A phenylalanine in a loop of the target, a bacterial DUF86 domain-containing protein, is the most distinctive residue of the site considered here. Side chains from two helices of a 64-residue minibinder gather around it. All structures and effects on binding described below are computed by a structure prediction model, and none has been measured.

Target sequence: MPRDWRIRRSDIIEACERAMGYVKDVDFTAFQADAMRQDAVVRCIEIIGEAARHMPEDARALFPDVSWEDVVGMRNLLAHEYFGVDLTIVWTTVQEDLPALARSLREK

Starting binder sequence: SREKLERLYFSLRRAFDIVKERNMESDILVYIKRRLERADADKLPEAKELKREVEEELERRARQ

Here is the predicted structure of the unmutated complex.
Amino acid sequence: MPRDWRIRRSDIIEACERAMGYVKDVDFTAFQADAMRQDAVVRCIEIIGEAARHMPEDARALFPDVSWEDVVGMRNLLAHEYFGVDLTIVWTTVQEDLPALARSLREK
Amino acid sequence: SREKLERLYFSLRRAFDIVKERNMESDILVYIKRRLERADADKLPEAKELKREVEEELERRARQ
């Protein structure tokens, strides 16, 4: 198994934690008013999705609680130009999906 | 909360309609389905119906 999957795992965990940190003690109203914070969170989601895309199949099998298709789909929905940035989905993703993803990856 | 679920519904309905209209990647549908599941979509009839529509589209694509 390639050594670099551990680097990609770390990249995902770190990006999750950065995104969660960017919204710590921030409510949705404040998030909606802060384009710089919005951009920073979306960038973290892009990093997560790109690292997930490059995770090898045998490494993915080590994390059965992670739906890798879901993680790639998350990025494709939230960062793709055709949809625009939907702040409701971005906010919900950071509040609910990213903590669960980081936890699942740390458990290995 | 009901209001949070309603906002999420409108966002996900829009995303689903775009994915179908433009025949975009199924991984987006998987994410929409998961989002509805985590939000307990069964508590809002419109969200429950959307979840069913997403499941039907995923099944339709799997048969191709």
């Amino acid at each position: 198994m390639p050594r670099d999957w551990r680097i990609r795992r770390s990249d995902i965990i770190e990006a999750c934690e950065r995104a969660m940190g960017y919204v710590k003690d921030v409510d949705f109203t404040a998030f909606q008013a802060d384009a710089m914070r919005q951009d920073a969170v979306v960038r973290c989601i892009e990093i997560i999705g790109e690292a997930a895309r490059h995770m090898p199949e045998d490494a993915r099998a080590l994390f059965p609680d992670v739906s890798w298709e879901d993680v790639v789909g998350m990025r494709n929905l939230l960062a793709h130009e055709y949809f625009g940035v939907d702040l409701t989905i971005v906010w919900t993703t950071v509040q609910e999906d990213l903590p669960a993803l980081a936890r699942s990856l740390r458990e290995k | 909360s009901r209001e949070k679920l309603e906002r999420l519904y409108f966002s996900l309905r829009r995303a689903f309609d775009i994915v179908k209209e433009r025949n975009m990647e199924s991984d987006i549908l998987v994410y929409i389905k998961r989002r509805l599941e985590r939000a307990d979509a069964d508590k809002l009839p419109e969200a429950k119906e959307l979840k069913r529509e997403v499941e039907e589209e995923l099944e339709r694509r799997a048969r191709q």

That phenylalanine is target F83, and the starting binder meets it with A15, I18, V19, M24 and I28. The binder's first helix also runs past target D86 and I89, while its second crosses G73, M74 and L77 and presents arginines to the acidic D70, E96 and D97. Each variant is made from, and compared with, the best design so far, called the template.

The first variant carries Y31F. In the second helix, binder Y31 rests against target G73, M74, L77 and I89 and hydrogen bonds to T93 and D97. The resulting design is predicted to be a tighter binder and becomes the template. F31 keeps the packing without the hydrogen bonds, while binder R34 gains target S67 and binder R35 loses T92 and E96. The hydroxyl's bonds may not repay the cost of removing it from water.

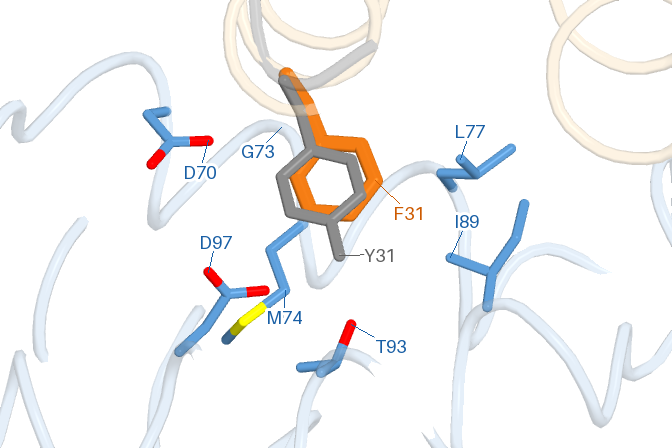
Y31F, with the old side chain in gray, the new one in orange, and target residues including M74, L77, T93 and D97 in blue. These views use one predicted model apiece and draw its polar contacts as dashes; the discussion ignores those that don't recur across predictions.

The change K4E reverses a charge in the first helix. Binder K4 pairs with target E96 in the starting design but has no lasting partner in the template. Predicted binding is essentially unchanged, and the template stays. E4 finds no lasting partner either, which probably explains why the charge matters so little.

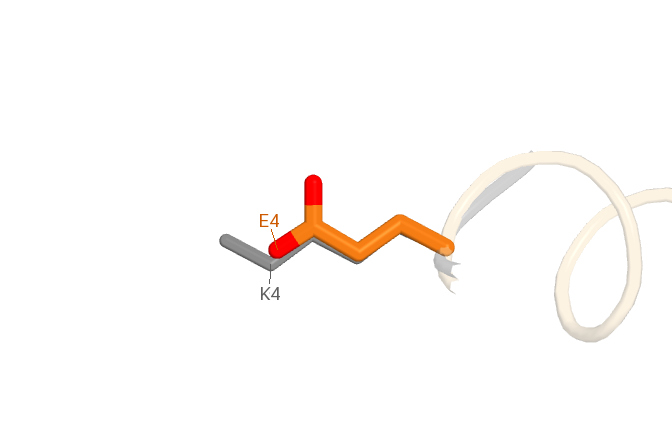
K4E, with no target residue near enough to be drawn.

For R38N, which replaces a second-helix arginine salt-bridged to target E96 and D97, the computed verdict is unfavorable. N38 only grazes D97, and binder R34 gains a bridge to that residue while leaving target S67. A short, neutral amide seems unable to stand in for a long, positive side chain at this acidic pair.

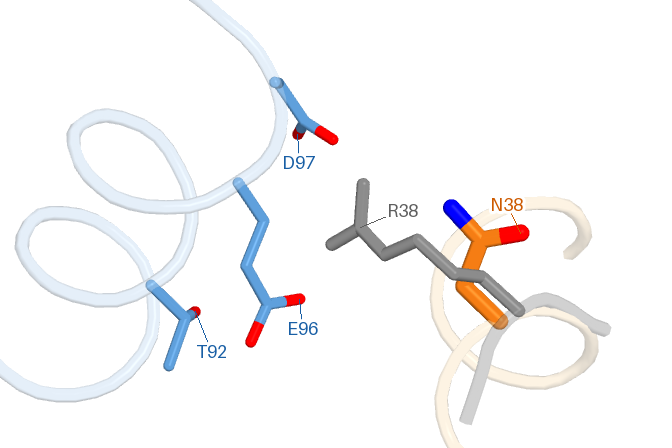
R38N beside target T92, E96 and D97.

S11Q lengthens a first-helix residue that hydrogen bonds to target D86 and lies against I89. This binder is expected to hold the target far less avidly than the template. Q11 touches D86 without the hydrogen bond and loses I89, which binder L8 now contacts, and binder A15 parts from target L77. The spacing here appears to suit a small polar group.

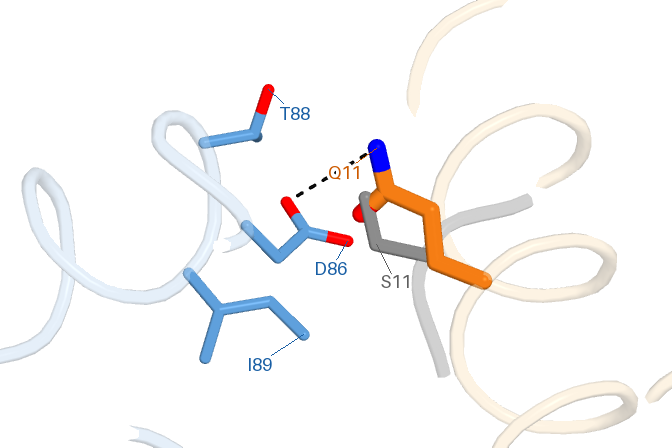
S11Q beside target D86, T88 and I89.

V30Y and R38N are evaluated together in the second helix, where V30 contacts target E69 and D70 and R38 bridges E96 and D97. The result is modelled as a much looser binder. Y30 retains only E69, N38 scarcely reaches D97, and binder D27 loses target E69. Since R38N alone costs less, the bulky tyrosine probably adds a penalty, at least in this combination.

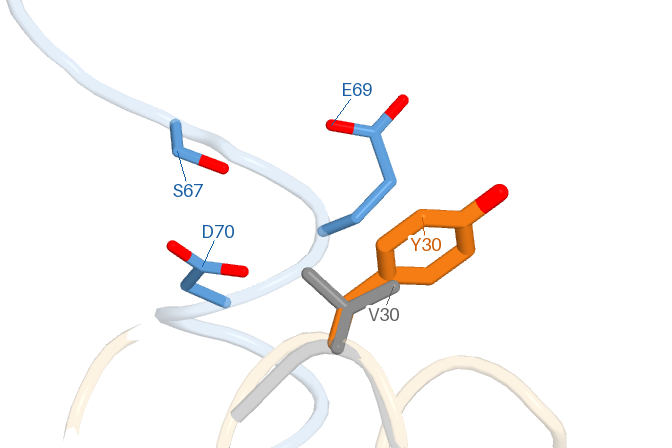
V30Y beside target S67, E69 and D70.

Another change, R34Y, puts an aromatic ring where the binder's arginine lies along target S67 and D70 and forms a salt bridge with the latter. The predicted outcome is a steep decline. The binder can no longer be placed reliably, so its new contacts are unknown, although the loss of a positive charge beside D70 is a plausible cause.

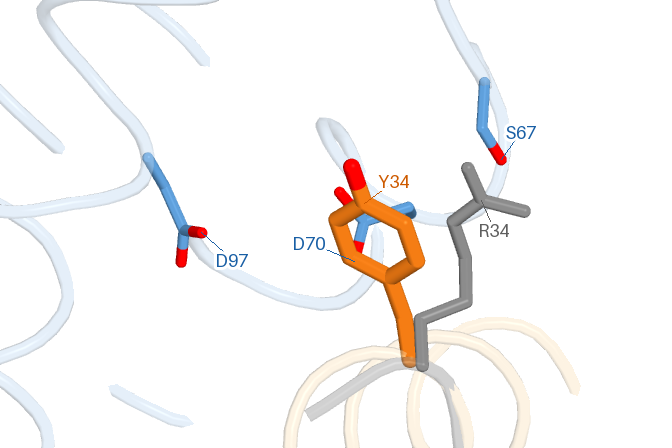
R34Y with target S67, D70 and D97.

The pair I18V and I28F alters both helices, at positions where I18 touches target F83 and I28 touches N76, L77 and F83. The computed verdict is strongly unfavorable, and no dependable arrangement of the complex emerges. Shrinking one side chain while enlarging another may spoil the fit around F83, but the effects of the two changes cannot be separated.

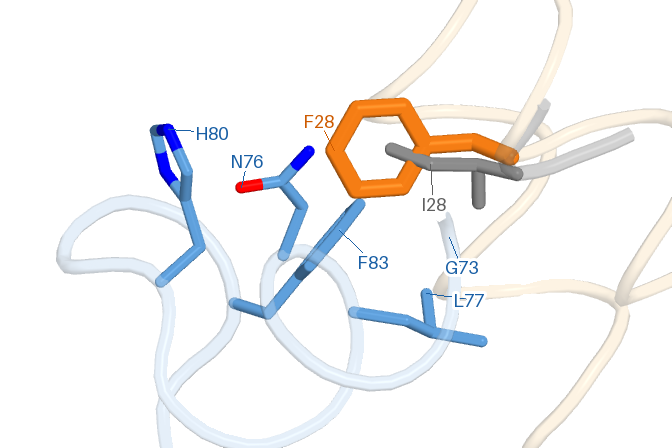
I28F with target G73, N76, L77, H80 and F83.

R38E substitutes an acid for the arginine that pairs with target E96 and D97. According to the prediction, this variant should bind less avidly than the template. E38 sits close to both carboxylates and presumably repels them. As with R38N, binder R34 trades target S67 for a bridge to D97, apparently without making up the loss.

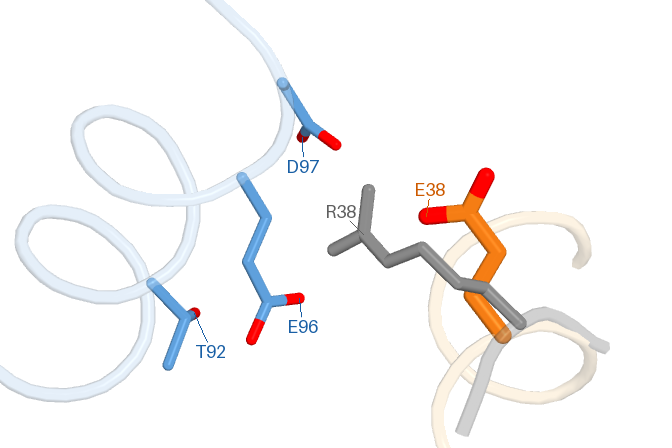
R38E beside target T92, E96 and D97.

Next under evaluation is V19I, which adds one carbon to a first-helix side chain resting on target F83. The variant is predicted to be a looser binder than the template. I19 still rests on F83 and nothing else is gained or lost, so the contacts do not explain the result.

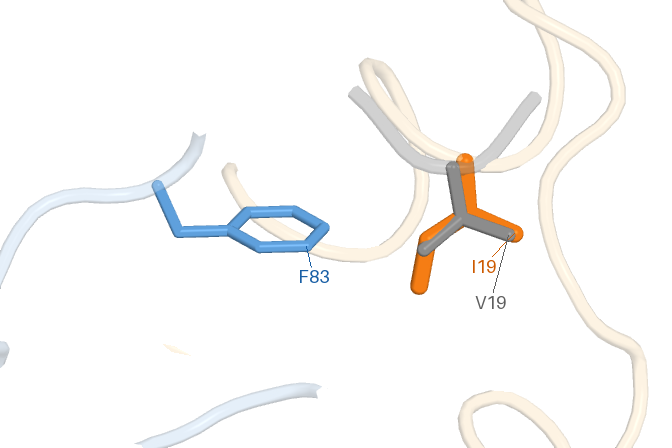
V19I beside target F83.

With R38Y, a tyrosine takes over from the arginine bridging target E96 and D97. The outcome for modelled binding is a large decline, and the binder's position becomes uncertain. Amide, acid and aromatic ring have all fallen short at position 38, which suggests that positive charge on a long side chain is what counts.

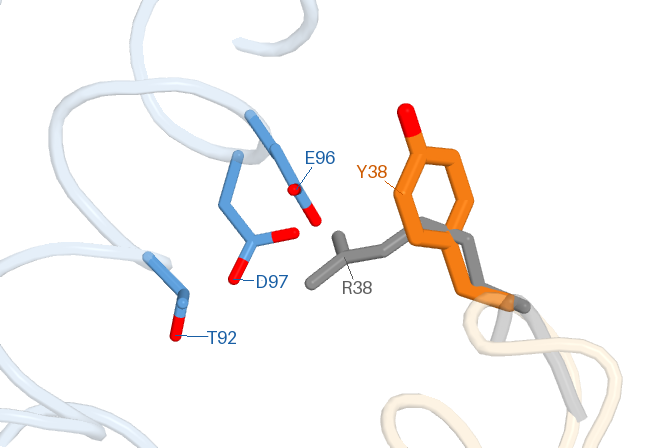
R38Y with target T92, E96 and D97.

Turning to F31Q, the residue replaced is the binder's phenylalanine over target G73, M74, L77 and I89. The predicted verdict is heavily unfavorable. There is no trustworthy structure from which to read contacts, but a flexible, polar amide is likely to cover this nonpolar patch poorly.

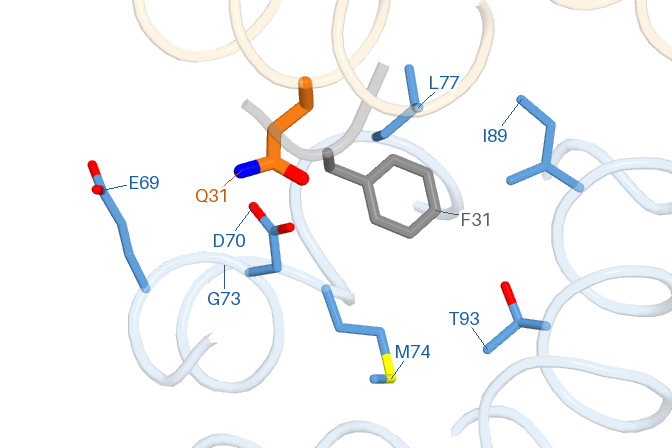
F31Q with target residues including G73, M74, L77 and I89.

R35Q neutralizes a second-helix arginine that, in the template, forms salt bridges with target D70 and D97. This binder is expected to engage the target more avidly, and it becomes the template, carrying Y31F with it. Q35 lies against target I89. In the first helix, R7 gains a salt bridge to target D86, L8 reaches I89, and S11 bonds to the D86 backbone while leaving I89. Binder A15 and R34 lose target L77 and S67, respectively. The benefit may come from a resettling of the binder, with R34 and R38 still present to serve the acidic residues.

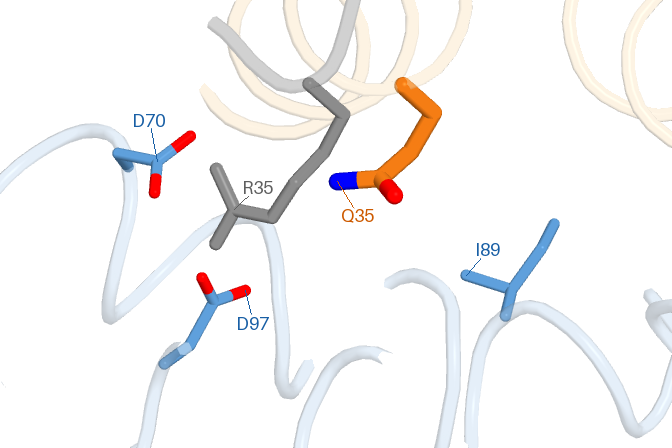
R35Q beside target D70, I89 and D97.

Two histidines are then evaluated, L8H and R34H. Binder L8 touches target I89, and R34 now bridges both D70 and D97. The resulting binder is computed to be far looser than the template. H8 contacts I89 and T92, while H34 hydrogen bonds to D70 but makes neither salt bridge. Binder R7 also loses its bridge to target D86. Weaker charge pairing would agree with R34Y, though either histidine could be responsible.

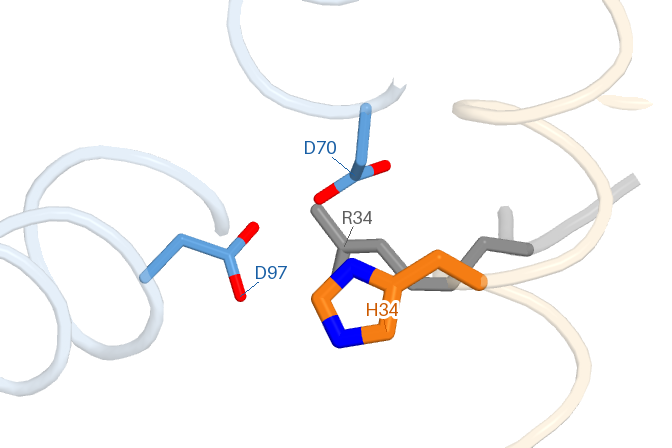
R34H beside target D70 and D97.

Two changes are made in the first helix, K4E and L8I, where K4 has no persistent contact and L8 lies on target I89. The predicted outcome is an improvement, and both pass into the template. E4 touches target T88 and I8 spans T88 and I89, while binder F31 gives up I89. K4E alone was neutral on an earlier template, which hints that the branched isoleucine fits better, but L8I is not tested alone and the two may cooperate.

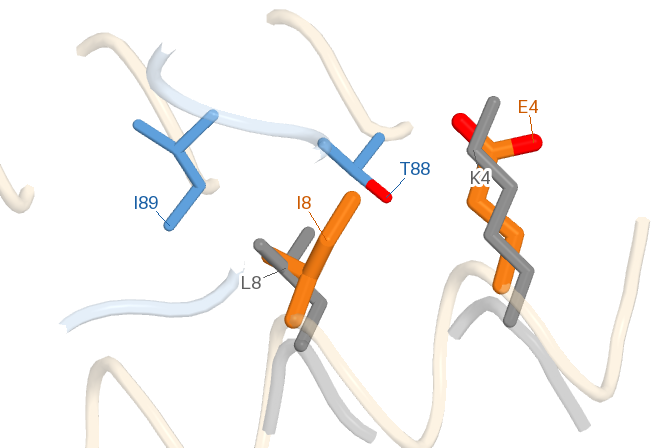
L8I and K4E beside target T88 and I89.

In the case of F31N, the outgoing ring now covers target G73, M74, L77 and L78. The modelled verdict is decidedly unfavorable, a large loss. N31 hydrogen bonds to the side chain and backbone of target D70 and keeps G73 and M74, but reaches neither leucine, although binder I32 picks up L77. Together with F31Q, this suggests that polar bonds cannot replace hydrophobic coverage here.

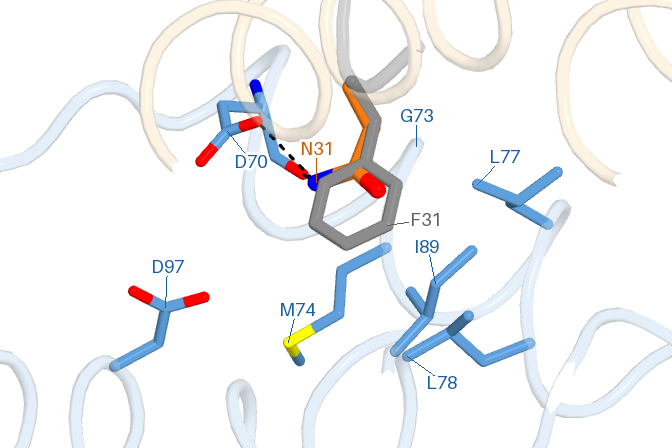
F31N with target residues including D70, G73, M74, L77 and L78.

D27S shortens a residue early in the second helix that contacts target E69, V72 and G73 and hydrogen bonds to N76. The variant is expected to bind about as avidly as the template, which is retained. S27 keeps all of these but G73, and binder E25 adds a hydrogen bond to target N76. A small hydrogen-bonding side chain seems sufficient, with or without a charge.

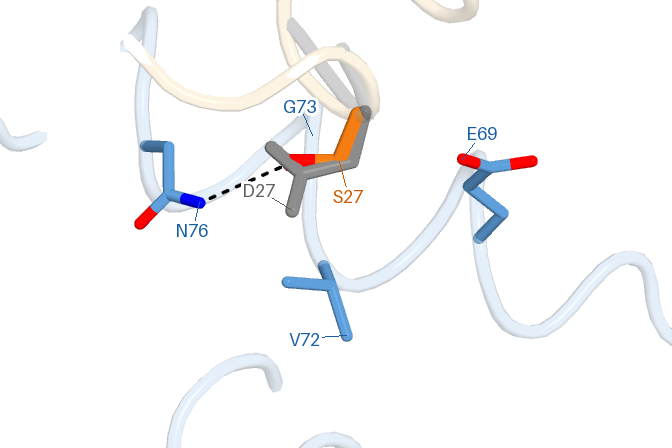
D27S beside target E69, V72, G73 and N76.

L12F is evaluated at a first-helix leucine that leans on target I89, and the result is predicted to be a much looser binder. F12 keeps I89 and adds L77, so the contacts alone do not account for the drop. The ring may simply be too bulky for the space between the two proteins.

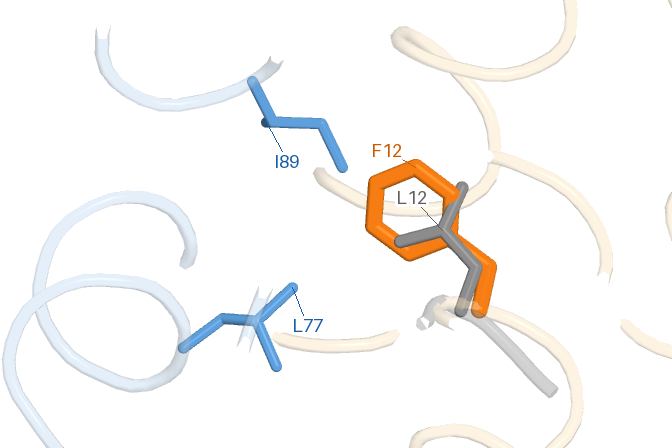
L12F beside target L77 and I89.

The changes E4Y and I28L are made together, where binder E4 touches target T88 and I28 sits against N76, L77 and F83. The computed outcome is a decline, and neither is kept. Y4 holds T88 and adds a hydrogen bond to T92, while L28 has the same partners as isoleucine. The contacts offer no clear cause. Altered branching beside F83 is one possibility, but the tyrosine cannot be excluded.

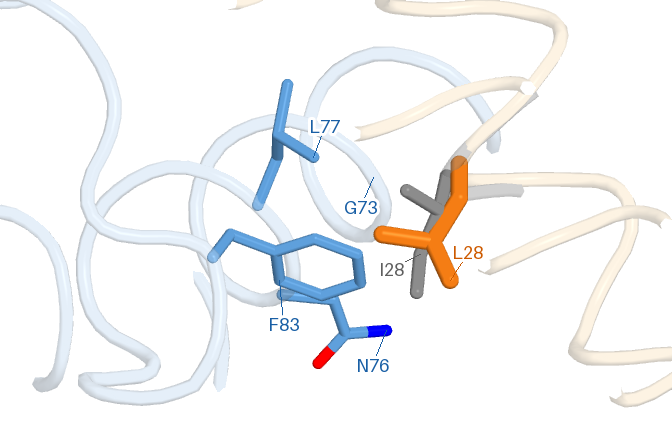
I28L beside target G73, N76, L77 and F83.

The best design overall thus carries K4E, L8I, Y31F and R35Q. It is predicted to bind far better than the starting design, and its interface is modelled with confidence.

Final binder sequence: SREELERIYFSLRRAFDIVKERNMESDILVFIKRQLERADADKLPEAKELKREVEEELERRARQ

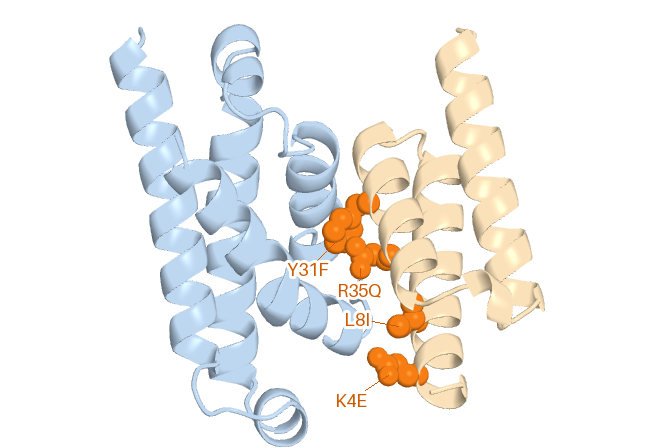
The final complex, with the target in pale blue, the binder in pale orange and the side chains that differ from the start as orange spheres.

Against this target, the predictions favor a closely fitted hydrophobic center flanked by well-placed positive charges. Binder position 31 does best with a nonpolar ring over target G73, M74, L77 and L78, where phenylalanine is preferred to tyrosine and strongly preferred to either amide. Around target F83, the favored set remains binder A15, I18, V19, M24 and I28, and even the conservative V19I is costly. Arginines are favored at binder positions 34 and 38, facing target D70, E96 and D97, whereas position 35 does better with a neutral glutamine against I89.

Along target D86, T88 and I89, the predictions favor a first helix with a small serine at 11, leucine at 12, and isoleucine at 8 in company with E4, with R7 supplying a salt bridge. Position 27 accepts aspartate or serine as a partner for target N76, and the charge at position 4 matters little by itself. The changes to avoid are added bulk at 11, 12, 19 and probably 30, a polar amide at 31, and loss of the arginine at 34 or 38. An extra contact or hydrogen bond does not by itself predict tighter binding, which appears to depend more on each side chain suiting its place in size and polarity.